# Substitutions in a nanobody designed against a Flavobacterium response regulator

The starting design was a 115-residue nanobody (VHH), modelled against a helix-and-loop surface of a Flavobacterium response regulator. Structures and binding outcomes were all computed, and nothing was measured experimentally.

Target sequence: MSNKRTCFLIDDDEDDREIFSLALGSADNCCSCITVKNGLEALNFINENPDFLPDFIFIDLNMPYMTGKECLEAIKQIPRFANVPAIIYTTSSYTRDAEDARELGAAHFLVKPSSIGALTSALTLILAGTPAVYYLNTATV

Starting nanobody: QVQLVESGGGLVQAGGSLRLSCAASGFISNALLLAWYRQAPGKEREWVAAILVRDNSIKYADSVKGRFTISRDNAKNTVYLQMNSLKPEDTAVYYCYVIKGNQYWGQGTQVTVSA

Predicted starting complex, target first:
Amino acid sequence: MSNKRTCFLIDDDEDDREIFSLALGSADNCCSCITVKNGLEALNFINENPDFLPDFIFIDLNMPYMTGKECLEAIKQIPRFANVPAIIYTTSSYTRDAEDARELGAAHFLVKPSSIGALTSALTLILAGTPAVYYLNTATV
Amino acid sequence: QVQLVESGGGLVQAGGSLRLSCAASGFISNALLLAWYRQAPGKEREWVAAILVRDNSIKYADSVKGRFTISRDNAKNTVYLQMNSLKPEDTAVYYCYVIKGNQYWGQGTQVTVSA
């Protein structure tokens, strides 16, 4: 069995996609990242690639066309993705958004860290399967 | 299971109009997402228009905004795409897409826009 794992990042911000990819490479140099810029493109990518099954999905809440909560709900209705861990990865710290995402099936809620080092640390824990808690920020809920 | 059957495609001159229909075999009133995608020859499939059913919000790709209108008739379990001011770059196979407990695609209907 290959150790190579894939993260699927759905985020409309090009800089955040680049920072995520750099941090992911630092957390696990064998992990790859597929990025898309909105939820409707995510759904198309999933359909165009019937063998695609990522190990983790990261979803920004604030995206054009389809919010992250709508995107999460849609992806979770696709059977092969129902059990893939989905992490909300967002600048929003609103408790209602985090709890709505939990009810929709998110495994974790991560407010985008302010540094690449903090993001690398968070990704390391997620990839290791260590977090037992929904809220992942080291400083806040 | 939901089956989707598109109709209304055809050949039209630039500047013309077509209305696509997508008949669903089950209720669409409780779907999550109703959408149209298209795929031009040699291109990746792309989204065109969508209805997020829960709040009835409607979204369009920038390339079709102002020219295309997505709508639905829940009583007929049908999704529509009214396409106006058609351009040759709109030439594609158009696919109906529904998320309702699973994802469902239609077989597609060809739209060809001649210069």

Numbering is sequential along each chain and follows no antibody scheme. The binder's framework residues Y37, R45, W47 and W105 lay against target L40, N44, N47, E48 and Y65. CDR1 and CDR2 met target Y65, M66, E70, E73, A74 and Q77, while CDR3 reached from target L43 to P79. Each variant was made from, and compared with, the current lead, initially the starting design.

## 1. D55G

D55G left predicted affinity essentially unchanged and was not retained. In CDR2, D55 had placed a negative charge near target E70, whereas glycine made no persistent contact. Binder D62 gained a hydrogen bond to target Y65. Removing the like-charge pairing was evidently insufficient by itself.

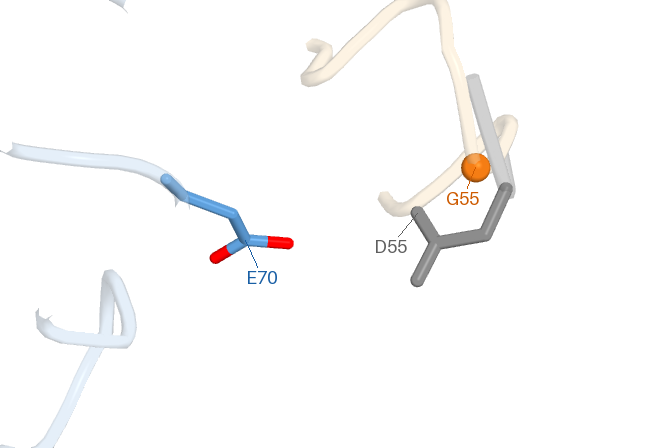
D55G near target E70, with the old side chain in gray, the new in orange and target residues in blue. Only one of the repeated predictions is pictured each time, with dashes for its possible hydrogen bonds; the description keeps to bonds found in a majority of the models.

## 2. I99V+N102R

I99V+N102R was inferior by the score, and no reliable binding pose emerged. In CDR3, I99 had rested against target L43, A74 and Q77, while N102 had touched target P79 and formed a backbone-to-backbone hydrogen bond with Q77. A shorter hydrophobe or a bulky new charge could have unsettled this loop.

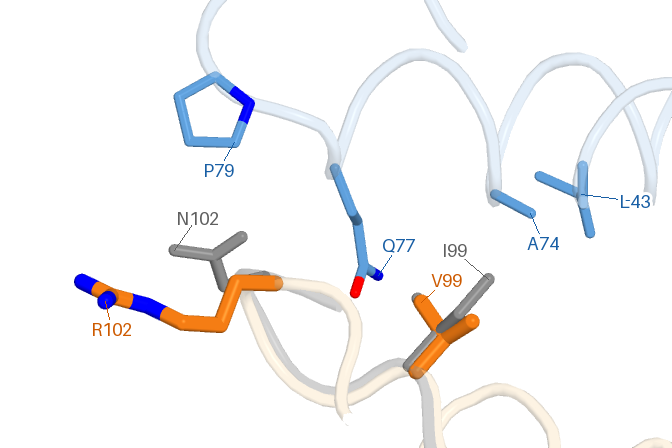
I99V+N102R with target L43, A74, Q77 and P79.

## 3. I58L

With I58L, the score was about level, and the lead stood. Neither isomer at this CDR2 position engaged the target consistently. The hydrogen bond from binder D62 to target Y65 reappeared, again without evident benefit.

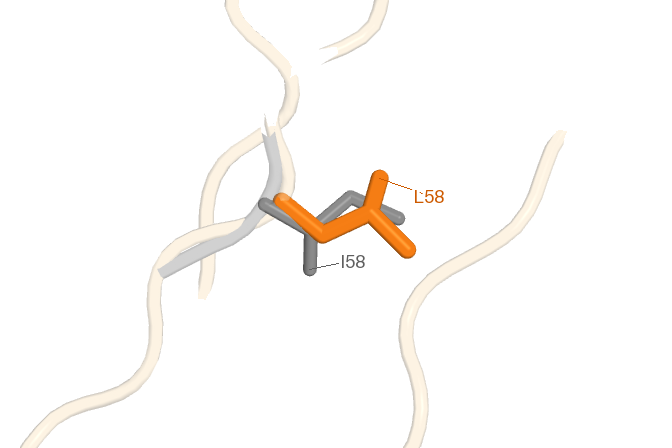
I58L, with no target residue near enough to draw.

## 4. I99M+G101S+Q103L

I99M+G101S+Q103L was expected to hurt binding, and the complex could not be modelled with confidence. Besides I99, it altered G101, whose backbone had hydrogen-bonded to target Q77, and Q103, which had contacted target I78. Serine may have restricted a turn that suited glycine, but the three CDR3 substitutions could not be separated.

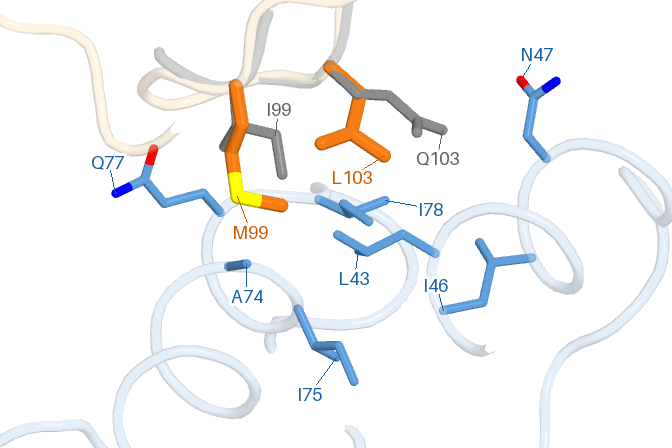
I99M and Q103L overlaid on the earlier pose, with target residues including L43, A74, Q77 and I78.

## 5. N56G

N56G made little difference to predicted binding and was set aside. This CDR2 position had no lasting target contact before or after, consistent with a dispensable side chain.

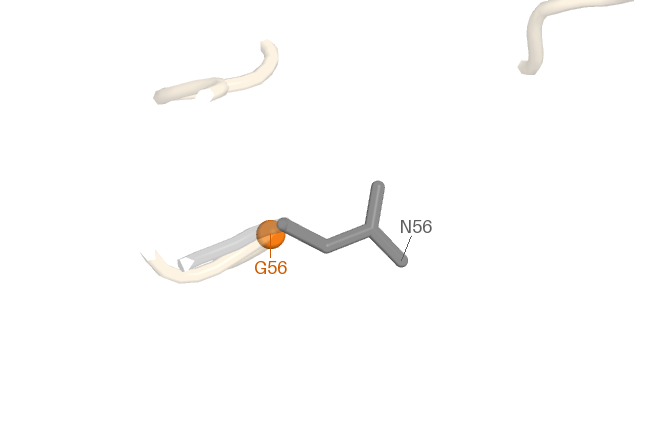
N56G, with no target residue within drawing range.

## 6. D55G+K59V

D55G+K59V was predicted to bind much more tightly and became the current lead. G55 again removed the charge near target E70, and valine replaced lysine against target Y65. Because D55G alone had been neutral, the gain probably came from K59V, alone or in concert with it. A compact hydrophobe may suit the tyrosine ring better than a flexible, charged chain.

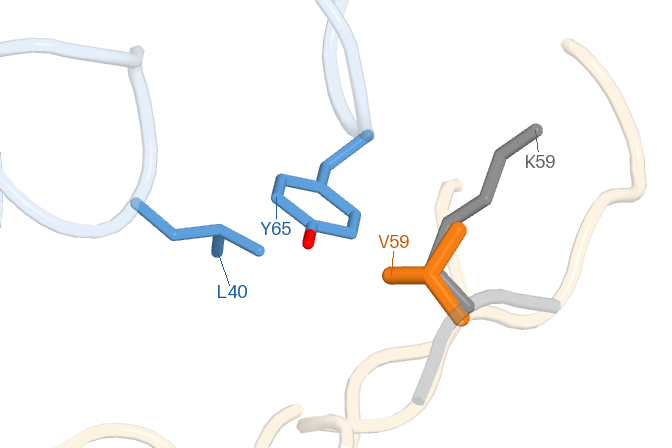
K59V beside target L40 and Y65.

## 7. N102I

Predicted affinity decreased sharply with N102I. Isoleucine only grazed target Q77 and P79, losing the backbone hydrogen bond to Q77. Binder A50 left target L40, and binder Y97 and Q103 replaced W105 as hydrogen-bond partners of target N47. A β-branched residue may have distorted the CDR3 turn and shifted the wider interface.

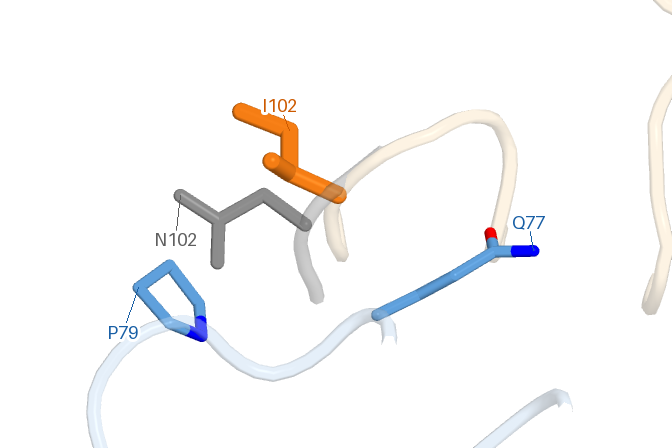
N102I beside target Q77 and P79.

## 8. L33M+N102I

The modelled interface deteriorated greatly with L33M+N102I. In CDR1, L33 had contacted target L40 and M66, whereas methionine met L43. I102 touched target P79 but lacked the bond to Q77. Binder Y37 and A50 lost their interactions with target L40, as did Y97 with target L43. N102I had been very unfavorable alone, so methionine's effect remained unclear, beyond failing to rescue it.

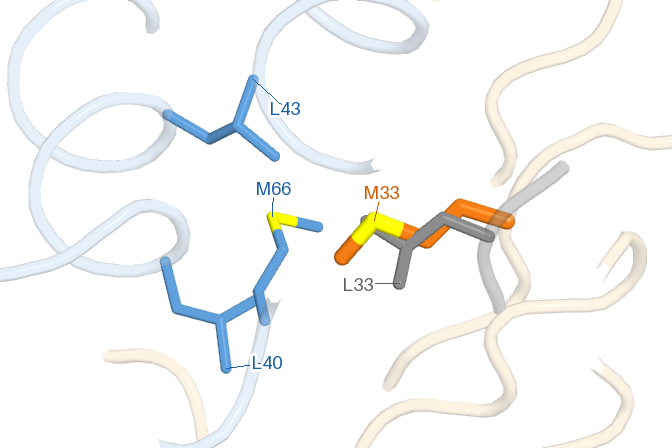
L33M among target L40, L43 and M66.

## 9. L52I

L52I was predicted to bind more weakly. Isoleucine kept this CDR2 position's contact with target M66 and added E70. However, the hydrogen bonds from binder Y37 and N102 to the target backbone disappeared, as did Y97's contact with target L43. New bonds from binder Y97 and Q103 to target N47 did not compensate. Branching nearer the backbone may have nudged the binder out of position.

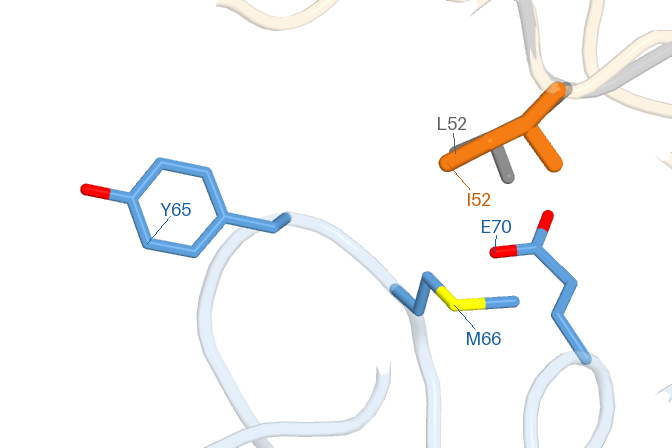
L52I with target Y65, M66 and E70.

## 10. S29G+N56D+I99L

S29G+N56D+I99L was superior by the score and was carried forward. Positions 29 and 56 remained without regular target contacts. L99 kept target A74 and Q77 but released L43, and binder N102 lost its backbone bond to target Q77. I99L was the only substitution at a contact position, but it was not isolated, and these contact losses did not explain the gain.

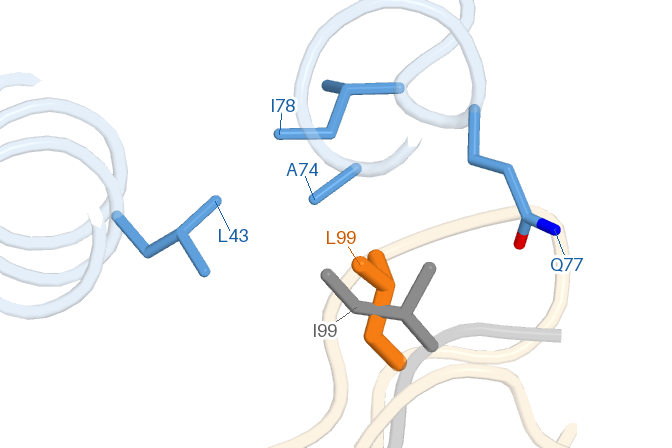
I99L with target L43, A74, Q77 and I78.

## 11. L33I

Predicted affinity increased with L33I, which joined the lead. In the preceding lead, L33 had only brushed target L40 and L43, whereas isoleucine settled against M66. This firmer hydrophobic contact plausibly outweighed the loss of packing between binder R54 and target E73.

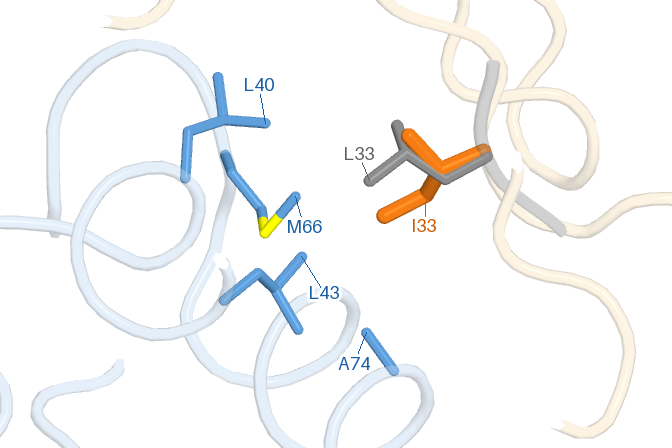
L33I among target L40, L43, M66 and A74.

## 12. L99T+G101Y

L99T+G101Y was far inferior by the score and yielded no dependable pose. L99 had covered target A74, and the G101 backbone had bonded to target Q77. Threonine offers less nonpolar surface, and tyrosine may have crowded the turn. Either could have been responsible.

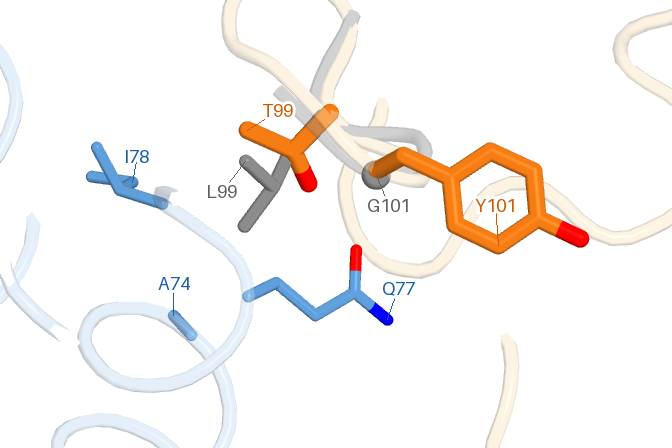
L99T+G101Y overlaid on the earlier pose, with target A74, Q77 and I78.

## 13. Q103Y

Q103Y was expected to hurt binding substantially. Glutamine had hydrogen-bonded to the target L43 backbone and contacted L43 and I78. Tyrosine kept I78, met N47 and bonded to R80, but abandoned L43. Binder Y97 also left target L43, and binder R45 lost a hydrogen bond to target N44. The ring was probably too bulky to take glutamine's place against the helix.

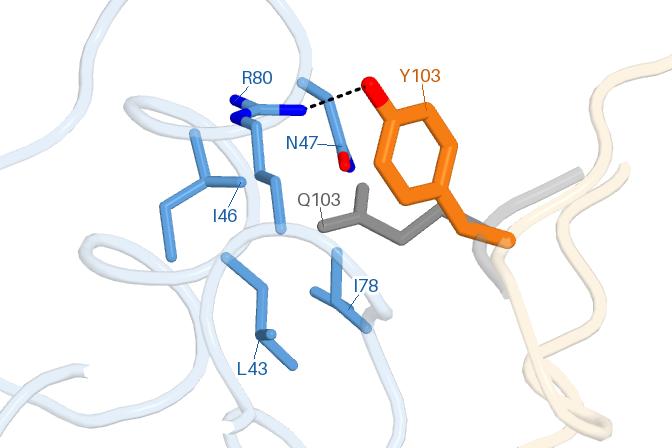
Q103Y with target L43, I46, N47, I78 and R80.

## 14. V59K+L99I

Predicted affinity decreased markedly with V59K+L99I, which restored two starting residues. K59 still touched target Y65, and I99 spread from target A74 to L43 and Q77. Hydrogen bonds from binder R45 to target N44 and from Q103 to the target L43 backbone were lost. The result agreed with variants 6 and 10, without apportioning the effect.

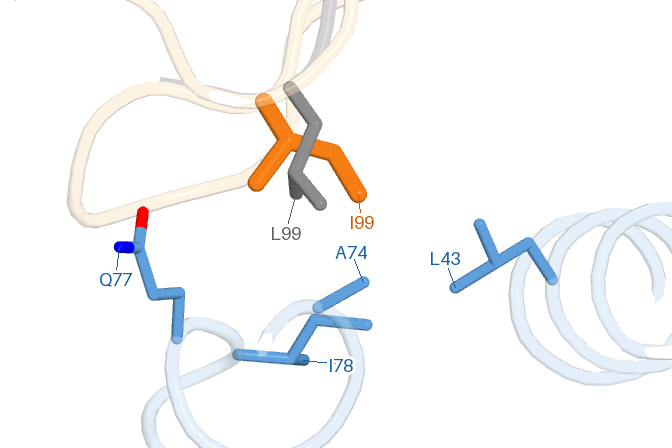
L99I with target L43, A74, Q77 and I78.

## 15. I33K+L52F

I33K+L52F was predicted to bind far more weakly, with no convincing docked arrangement. Both replaced residues had lain against target M66. A buried charge, an oversized ring or both may have disrupted this hydrophobic cluster.

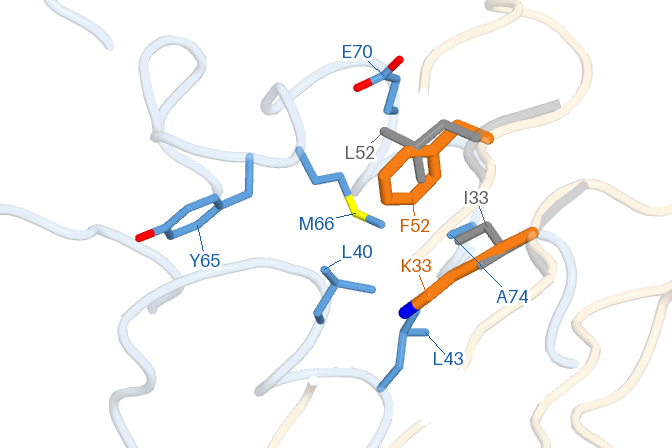
I33K+L52F overlaid on the earlier pose, with target residues including L40, L43, Y65 and M66.

## 16. L32R+L52K

The modelled interface deteriorated severely with L32R+L52K, and the pose became uncertain. L32 in CDR1 had rested on target E73, A74 and Q77, and L52 on target M66. Although target E70 and E73 offered nearby negative charge, the leucines' nonpolar packing was probably worth more than any new ion pair.

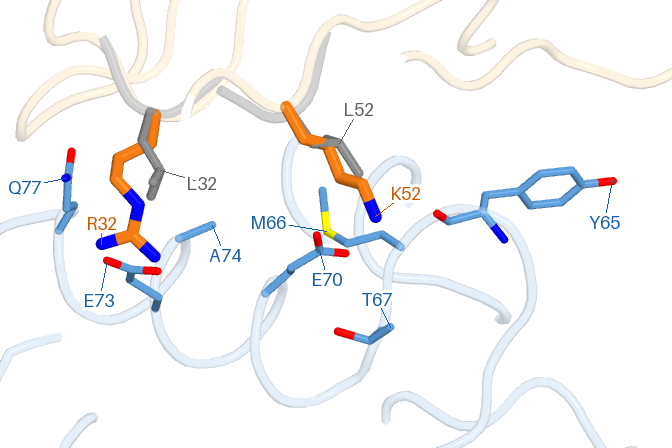
L32R+L52K overlaid on the earlier pose, with target residues including M66, E70, E73, A74 and Q77.

## Final design and target preferences

The best design was variant 11, carrying S29G+L33I+D55G+N56D+K59V+I99L. It had a confidently modelled interface and was predicted to bind much more tightly than the starting design.

Final nanobody: QVQLVESGGGLVQAGGSLRLSCAASGFIGNALILAWYRQAPGKEREWVAAILVRGDSIVYADSVKGRFTISRDNAKNTVYLQMNSLKPEDTAVYYCYVLKGNQYWGQGTQVTVSA

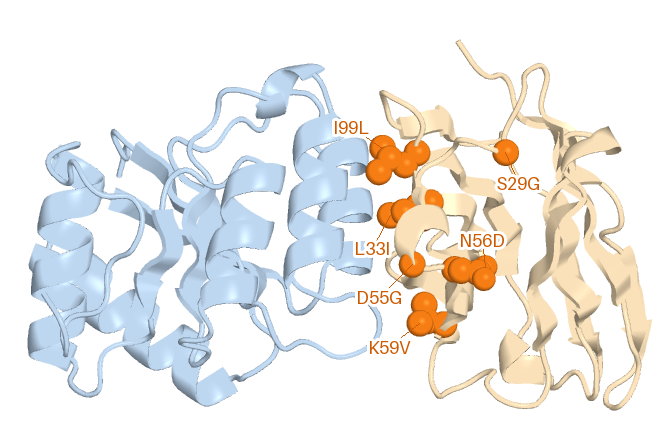
The final complex, with the target in pale blue, the binder in pale orange and substituted side chains as orange spheres.

The predictions favored aliphatic side chains of closely matched shape: binder I33 and L52 against target M66, V59 against Y65, and L32 and L99 against A74. In CDR3, they favored keeping G101 beside target Q77, N102 beside P79, and Q103 bonded to the L43 backbone. The framework, never varied, supplied further support: binder Y37 and W47 at target L40, W105 at N47, and R45 at N44 and E48. Binder R54 formed a salt bridge with target E73, while positions 55, 56 and 58 tolerated the substitutions tried.

The predictions disfavored isoleucine at binder positions 52 and 102 and tyrosine at 103. Combinations placing charge at 32, 33 or 52, or replacing G101, also fared poorly. Matching the target's shape appeared to matter more than accumulating contacts.